Student: The target is an EthD domain-containing protein: MARTIMMVFTNPRSAEQEAEYNAWYNQVHLKELLDVPGVVAATRYRVAEGAGTTEPSHRYVALYEVEGEPAAVFGALATRTADMSMSPALDTEGAQVVFWEAIDGGSLSR

The starting binder is this nanobody: QVQLQESGGGLVQAGGSLRLSCAASGNINSITDMGWYRQAPGKEREFVAAIISDDQTFYADSVKGRFTISRDNAKNTVYLQMNSLKPEDTAVYYCASNLGSYWGQGTQVTVSS

Predicted starting complex, target first:
């Protein structure tokens, strides 16, 4: 895992469009994000059924591993977005983007 | 659709200050980020500063410590406070949102020596 990640929280626009939203995200959008300088990996997650005790605000998150200065990657992404293919199945309301940095000593594995 | 309107540009002497404003209208619930970009004559447009969903802020190295981005959610407006201005800061400053999906028309900032 890179020391910086960008998490993008989204929902499909409707239950009826959810399959279209996921197909577009997986087959088109992730590839376009990987073409941005500094974006080196992408993984999508959804809320696991029956796993939580609270109702989440978003059912899906895209996790991008980022190398380089976050501000430089953000700027590179922002200058390329006009050329990306955006799906009408994406609900743009309430979408969130957050950058996270690894904490020194905050990683263990088995 | 989101519409963005910049204001606050002008002529200022080196060492001076300006505050730019960018008011958003339209489908404001879809805004994921707002930020500032600039383009000097003969140069490519470059990133200046941005503020995203959790009030994280990003700055280009050339403006760190001199510029401050802030947001007033009640007014759907983002500000760029520019202090210690240099002639190299002379450019058209553009507001953009949603990682460059929407752009304002730009406001000229001219810093004279």
């Amino acid at each position: 895992m890179a020391r910086t990640i960008m998490m993008v929280f989204t929902n499909p626009r409707s239950a009826e469009q959810e399959a279209e939203y996921n197909a577009w995200y997986n087959q088109v959008h992730l590839k376009e994000l990987l073409d941005v300088p500094g974006v080196v990996a992408a993984t999508r997650y959804r809320v696991a059924e029956g796993a939580g005790t609270t109702e989440p605000s978003h059912r899906y998150v895209a996790l991008y591993e980022v190398e380089g200065e976050p501000a430089a990657v953000f700027g590179a992404l922002a200058t390329r977005t006009a050329d990306m293919s955006m799906s009408p199945a994406l609900d743009t309301e309430g979408a969130q983007v957050v950058f996270w940095e690894a904490i020194d000593g905050g990683s263990l594995s088995r | 659709q989101v519409q963005l309107q910049e204001s606050g540009g002008g002529l200022v002497q080196a060492g001076g200050s300006l505050r730019l404003s960018c008011a958003a209208s339209g489908n404001i619930n879809s805004i994921t980020d707002m930020g500032w970009y600039r383009q000097a004559p003969g140069k490519e447009r470059e990133f200046v500063a941005a503020i995203i969903s959790d009030d994280q802020t990003f700055y280009a190295d050339s403006v760190k410590g001199r510029f401050t981005i802030s947001r007033d959610n009640a007014k759907n407006t983002v500000y760029l406070q520019m202090n210690s201005l240099k002639p190299e800061d002379t450019a058209v400053y553009y507001c953009a949102s949603n990682l460059g999906s929407y752009w304002g028309q730009g406001t000229q900032v001219t810093v004279s020596s």

Where do they meet?

Tutor: The target offers a helical face around Phe74, a strand carrying Val97 and Phe99, and a polar patch around Glu93. The nanobody's CDR2, framework Phe47 and CDR3 Leu99 gather around target Phe74, while CDR1 reaches the polar patch. Numbering is sequential along each chain, not an antibody scheme. All structures and binding effects here are computed estimates, not measurements.

Student: Should I expect Ile52Leu, in the binder's CDR2, to boost binding?

Tutor: Yes, a boost is predicted, and this variant becomes the reference. Isoleucine touches target Phe74, Val97 and Phe99, whereas leucine keeps only Phe74. Elsewhere, binder Asn29 loses its contacts, Asn27 gains a hydrogen bond to target Glu93, and binder Tyr37 reaches target Thr79. The benefit may come from that resettling.

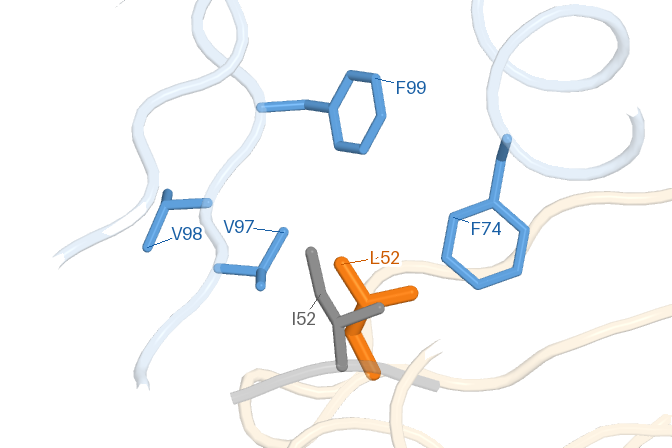
Ile52Leu, with the old side chain gray, the new one orange, and target Phe74, Val97, Val98 and Phe99 blue. Here and below, any dashes link polar atoms that lie close in one sampled model; the text follows the consensus of the predictions, so the two can differ.

Student: Is the Phe58Leu variant predicted to bind more strongly?

Tutor: Yes, it appears stronger in the model and becomes the reference. This CDR2 position gives up target Pro70 but keeps Ala71, Phe74 and Phe99. Binder Thr32 gains a hydrogen bond to the target's Ala95 backbone, and binder Asp54 meets target Val98. A smaller hydrophobe may let the loops seat better.

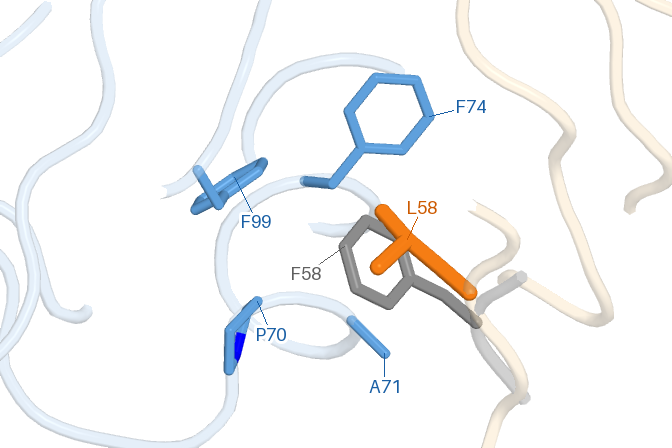
Phe58Leu beside target Pro70, Ala71, Phe74 and Phe99.

Student: Would Gln56Phe make the binder better?

Tutor: Probably not; it looks worse. The CDR2 glutamine hydrogen-bonds to the backbone of target Phe99. Phenylalanine cannot make that bond and finds no lasting contact, while binder Thr32 loses its hold on target Gly94 and Ala95.

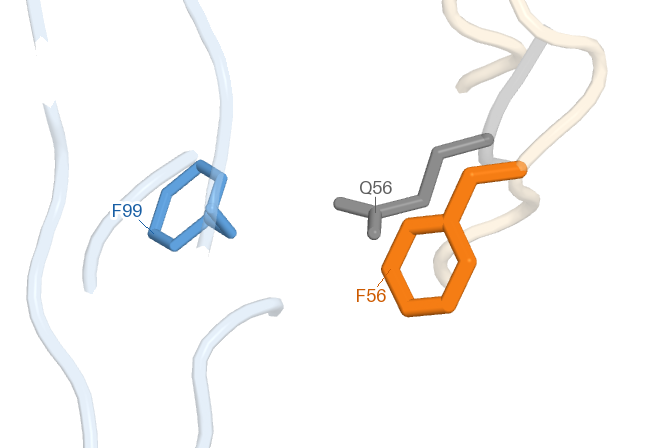
Gln56Phe beside target Phe99.

Student: Would the Asn27His variant outcompete the reference?

Tutor: Plausibly not; they are predicted to be evenly matched, so the reference stays. The CDR1 asparagine hydrogen-bonds to target Glu93, which histidine only grazes. That exposed-looking bond seems to be worth little.

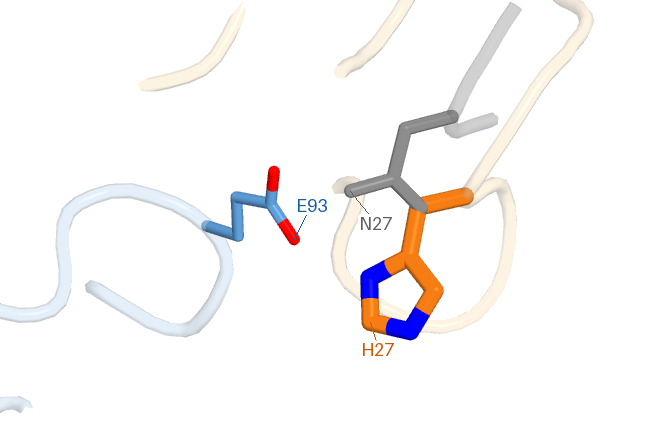
Asn27His with target Glu93.

Student: Explain how Asp33Met changes binding.

Tutor: It erodes predicted binding. The CDR1 aspartate rests against target Phe74; methionine adds Gln96 and Val97, and CDR3 gains contacts too. The contacts don't explain this decline, and show that touching more of the target need not help.

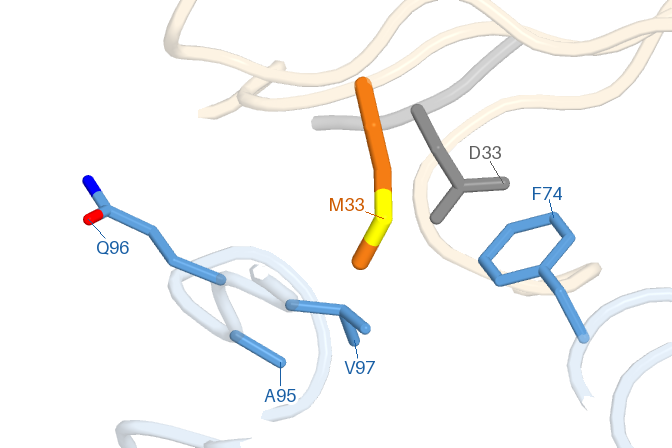
Asp33Met with target Phe74, Ala95, Gln96 and Val97.

Student: Quick sanity check on Leu52Phe: gain, loss, or wash?

Tutor: A predicted loss. In the current reference, Leu52 touches target Phe74 and Phe99. The ring adds target Val97, but binder Thr32 loses its bond to target Ala95, and binder Asp54 leaves target Val98. The extra bulk may push neighbors off the strand.

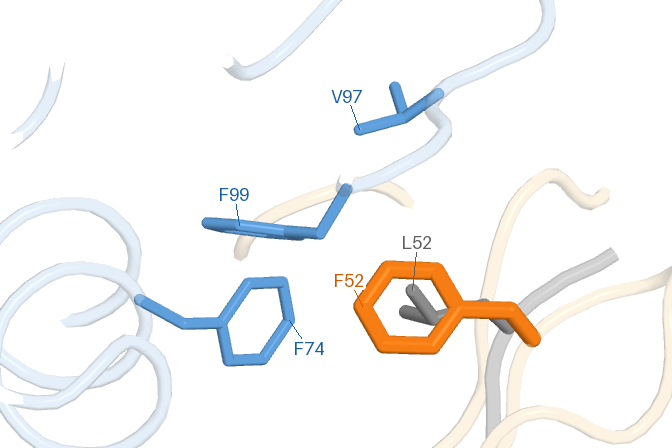
Leu52Phe with target Phe74, Val97 and Phe99.

Student: Should I expect Ser30His to boost binding?

Tutor: No, expect no real change, so serine stays. Both residues lie against target Glu93 from CDR1. Histidine adds a hydrogen bond to it, and binder Asn98 gains one to the target's Thr92 backbone. Such bonds may only repay the cost of displacing water.

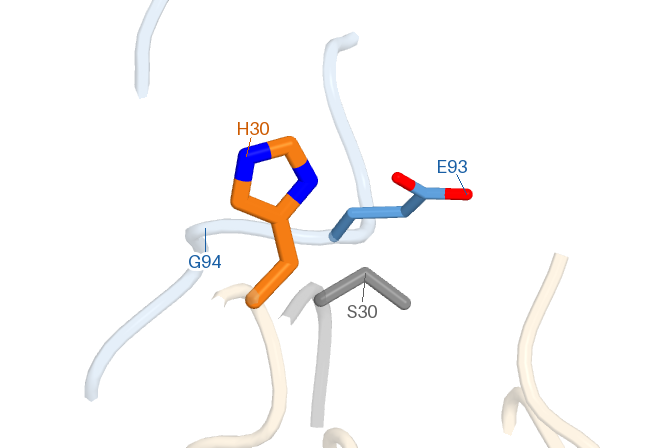
Ser30His near target Glu93 and Gly94.

Student: Is the Gln56Asp variant predicted to bind more strongly?

Tutor: No, it is predicted to bind more weakly. The bond to the target's Phe99 backbone disappears, and binder Leu52 and Thr32 also lose contacts. Aspartate is shorter than glutamine and, like phenylalanine, has no side-chain hydrogen-bond donor, suggesting that this position needs a donor with enough reach.

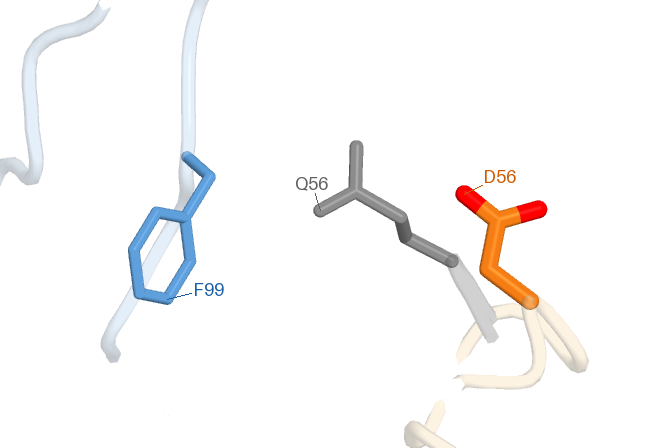
Gln56Asp beside target Phe99.

Student: Would Leu58Ala make the binder better?

Tutor: Probably not; it looks far worse. Alanine keeps target Ala71 but cannot reach Phe74 or Phe99, and CDR1 loses contacts with target Glu93 and Gly94. A methyl group probably leaves the aromatic patch poorly covered.

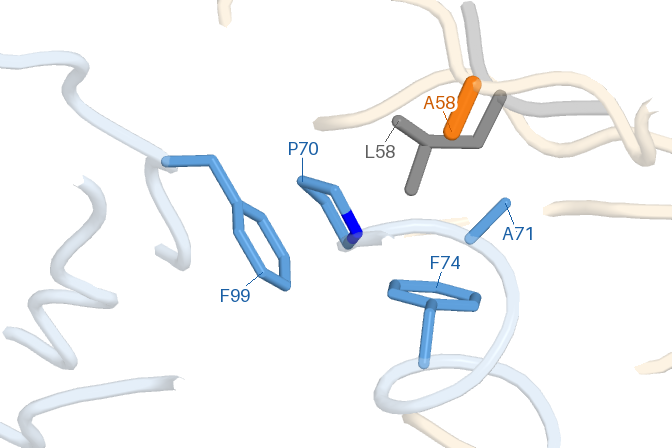
Leu58Ala with target Pro70, Ala71, Phe74 and Phe99.

Student: Would the Ile31Gly variant outcompete the reference?

Tutor: Yes, by a wide predicted margin, and it becomes the reference, keeping Leu52 and Leu58. The CDR1 isoleucine has no stable target contact, and glycine only brushes target Ala95 and Gln96. Around it, binder Asp33 reaches target Val97, and the backbone of binder Gln1 bonds to target Glu93. Binder Asn27 trades its Glu93 bond for packing, while Ser30 and Thr32 shed contacts. Glycine's flexibility may let the loop adopt a better shape.

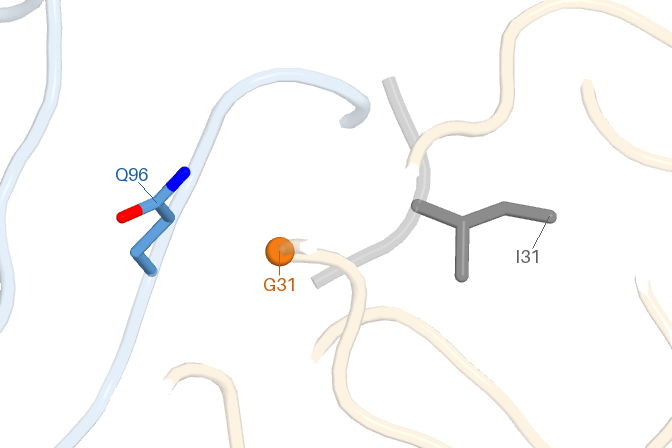
Ile31Gly near target Gln96, with the old binder laid onto the new pose.

Student: Briefly, how does Asn27Gln change binding?

Tutor: It leaves predicted binding as is, and asparagine stays. Either amide rests against target Glu93. Together with the histidine variant, this suggests a tolerant position.

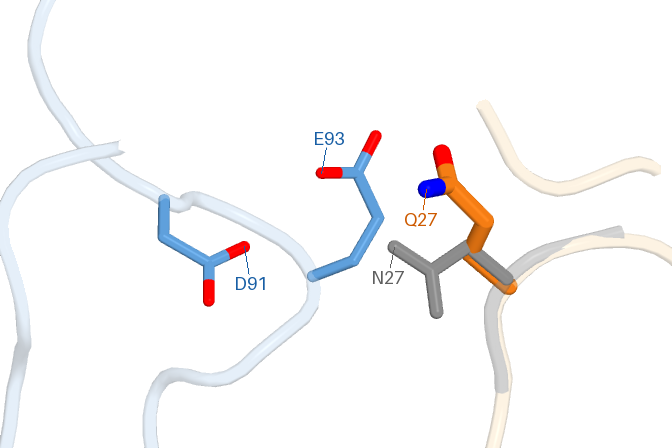
Asn27Gln near target Asp91 and Glu93.

Student: Quick check on Asp33Asn: gain, loss, or wash?

Tutor: A loss, by prediction. Aspartate sits against target Phe74 and Val97, whereas asparagine only skims those and Ala95. Since methionine also fares worse, the charge may matter, perhaps for loop shape, though the target contacts reveal no charged partner.

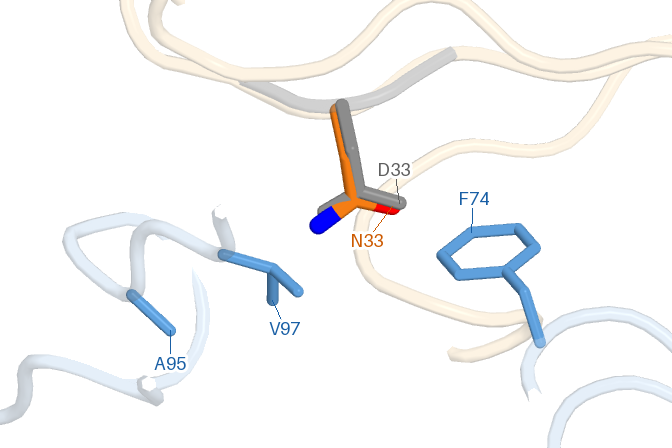
Asp33Asn with target Phe74, Ala95 and Val97.

Student: Should I expect Leu58Val to boost binding?

Tutor: No, expect a decline. Leucine now spans target Pro70, Ala71, Phe74 and Phe99, while valine reaches only Ala71. Valine and alanine seem too short here, and phenylalanine bulkier than ideal.

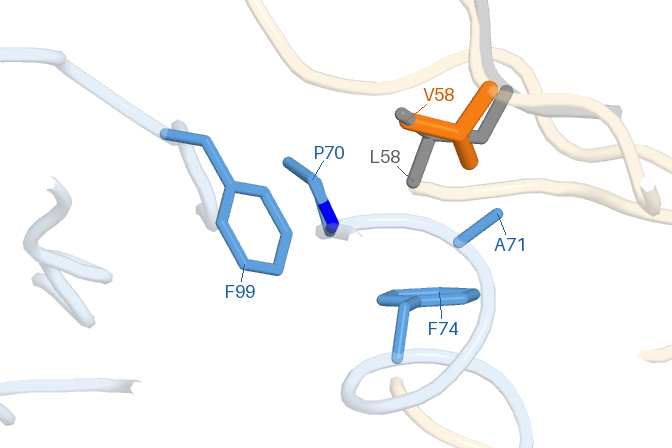
Leu58Val with target Pro70, Ala71, Phe74 and Phe99.

Student: Is the Leu99Lys variant, in the binder's CDR3, predicted to bind more strongly?

Tutor: No, its predicted binding is far weaker. Leucine nestles among target Phe74, Leu77 and Val97, with its backbone bonded to target Thr81. The lysine variant cannot be placed reliably, so its contacts are unknown, but burying a charge in that hydrophobic spot would probably be costly.

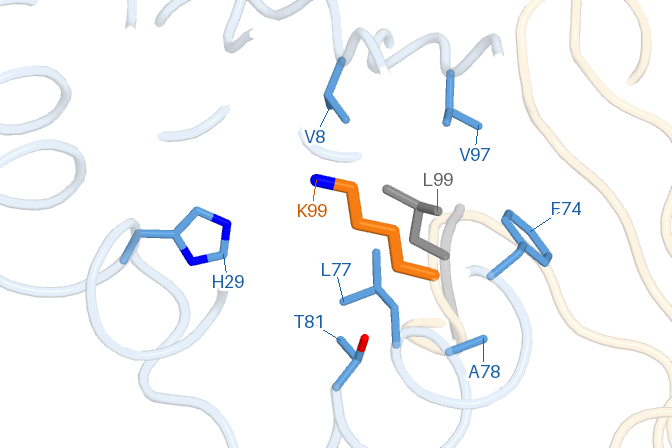
Leu99Lys laid onto the earlier design's pose, with target residues including Phe74, Leu77, Thr81 and Val97.

Student: Would Tyr102Glu make the binder better?

Tutor: Probably not; it looks worse. This CDR3 tyrosine both lies against target Glu93 and hydrogen-bonds to it. Glutamate makes no persistent contact, and binder Asn98 loses its bonds to the target backbone. Repulsion between the glutamates is a plausible cause.

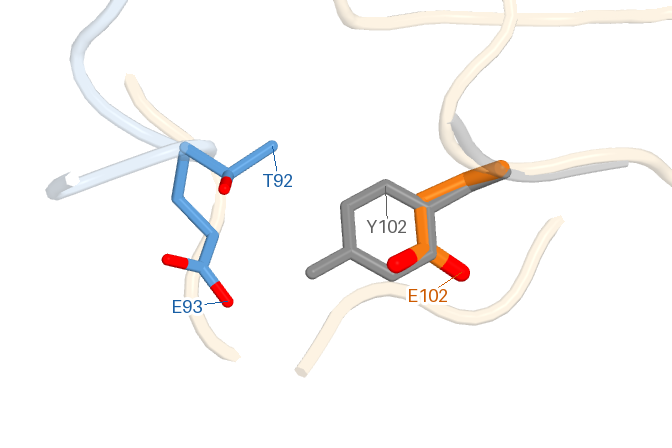
Tyr102Glu near target Thr92 and Glu93.

Student: Would the Asn98Tyr variant outcompete the reference?

Tutor: No, it would be expected to lose. The CDR3 asparagine hydrogen-bonds to the backbone of target Thr92 and Glu93, while tyrosine merely leans on Thr92. Binder Gln1, Asn27 and Asp33 lose contacts as well. A compact amide seems to fit where a large ring does not.

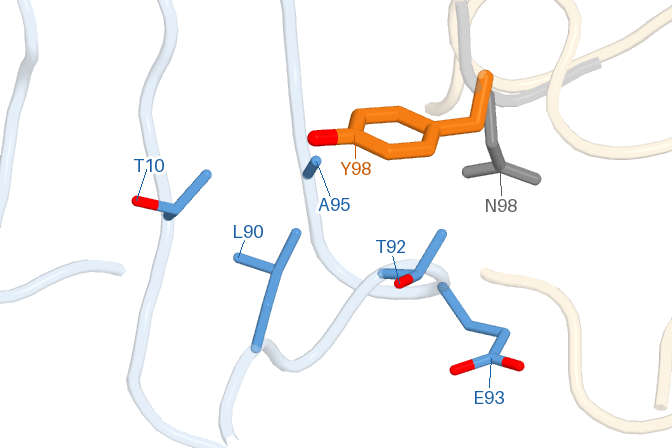
Asn98Tyr with target Thr10, Leu90, Thr92, Glu93 and Ala95.

Student: How does Leu52Phe change binding with binder Gly31 in place?

Tutor: It erodes predicted binding here too. The ring again adds target Val97 to Phe74 and Phe99, but binder Asp33 loses target Phe74 and Val97, and binder Ser53 loses target Gln96. In both settings, the bulk seems to come at its neighbors' expense.

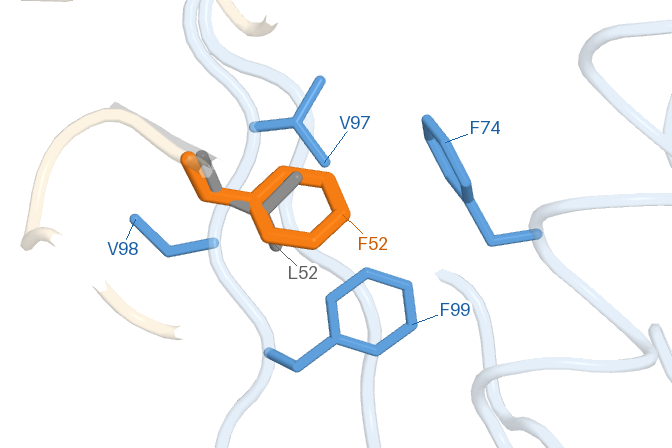
Leu52Phe with target Phe74, Val97, Val98 and Phe99.

Student: Which design comes out best overall?

Tutor: The one with the substitutions Ile31Gly, Ile52Leu and Phe58Leu. It is predicted to be far better than the start, with a confidently modelled interface: QVQLQESGGGLVQAGGSLRLSCAASGNINSGTDMGWYRQAPGKEREFVAAILSDDQTLYADSVKGRFTISRDNAKNTVYLQMNSLKPEDTAVYYCASNLGSYWGQGTQVTVSS

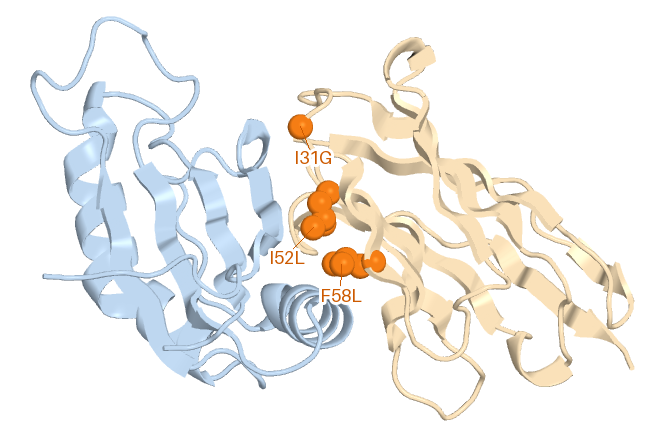
The final complex, with the target pale blue, the binder pale orange, and side chains that differ from the start as orange spheres.

Student: So what does this target want from a binder?

Tutor: The predictions favor well-fitted hydrophobic cover for target Phe74 and its neighbors. Leucines at binder positions 52, 58 and 99 supply it, alongside Tyr37, Phe47 and Ala50. Around that core, they favor polar groups that meet the target backbone: binder Ser53 at target Val97, binder Gln56 at target Phe99, and binder Asn98 at target Thr92 and Glu93. Binder Tyr102 also engages that glutamate. In CDR1, they favor glycine at 31 and aspartate at 33, while 27 and 30 tolerate the polar substitutions tried.

On the binder, they disfavor aromatic rings at 52, 56, 58 and 98, short side chains at 58, acids at 56 and 102, and especially lysine at 99. Added contacts alone are a poor guide, because a substitution also changes how its neighbors meet the target.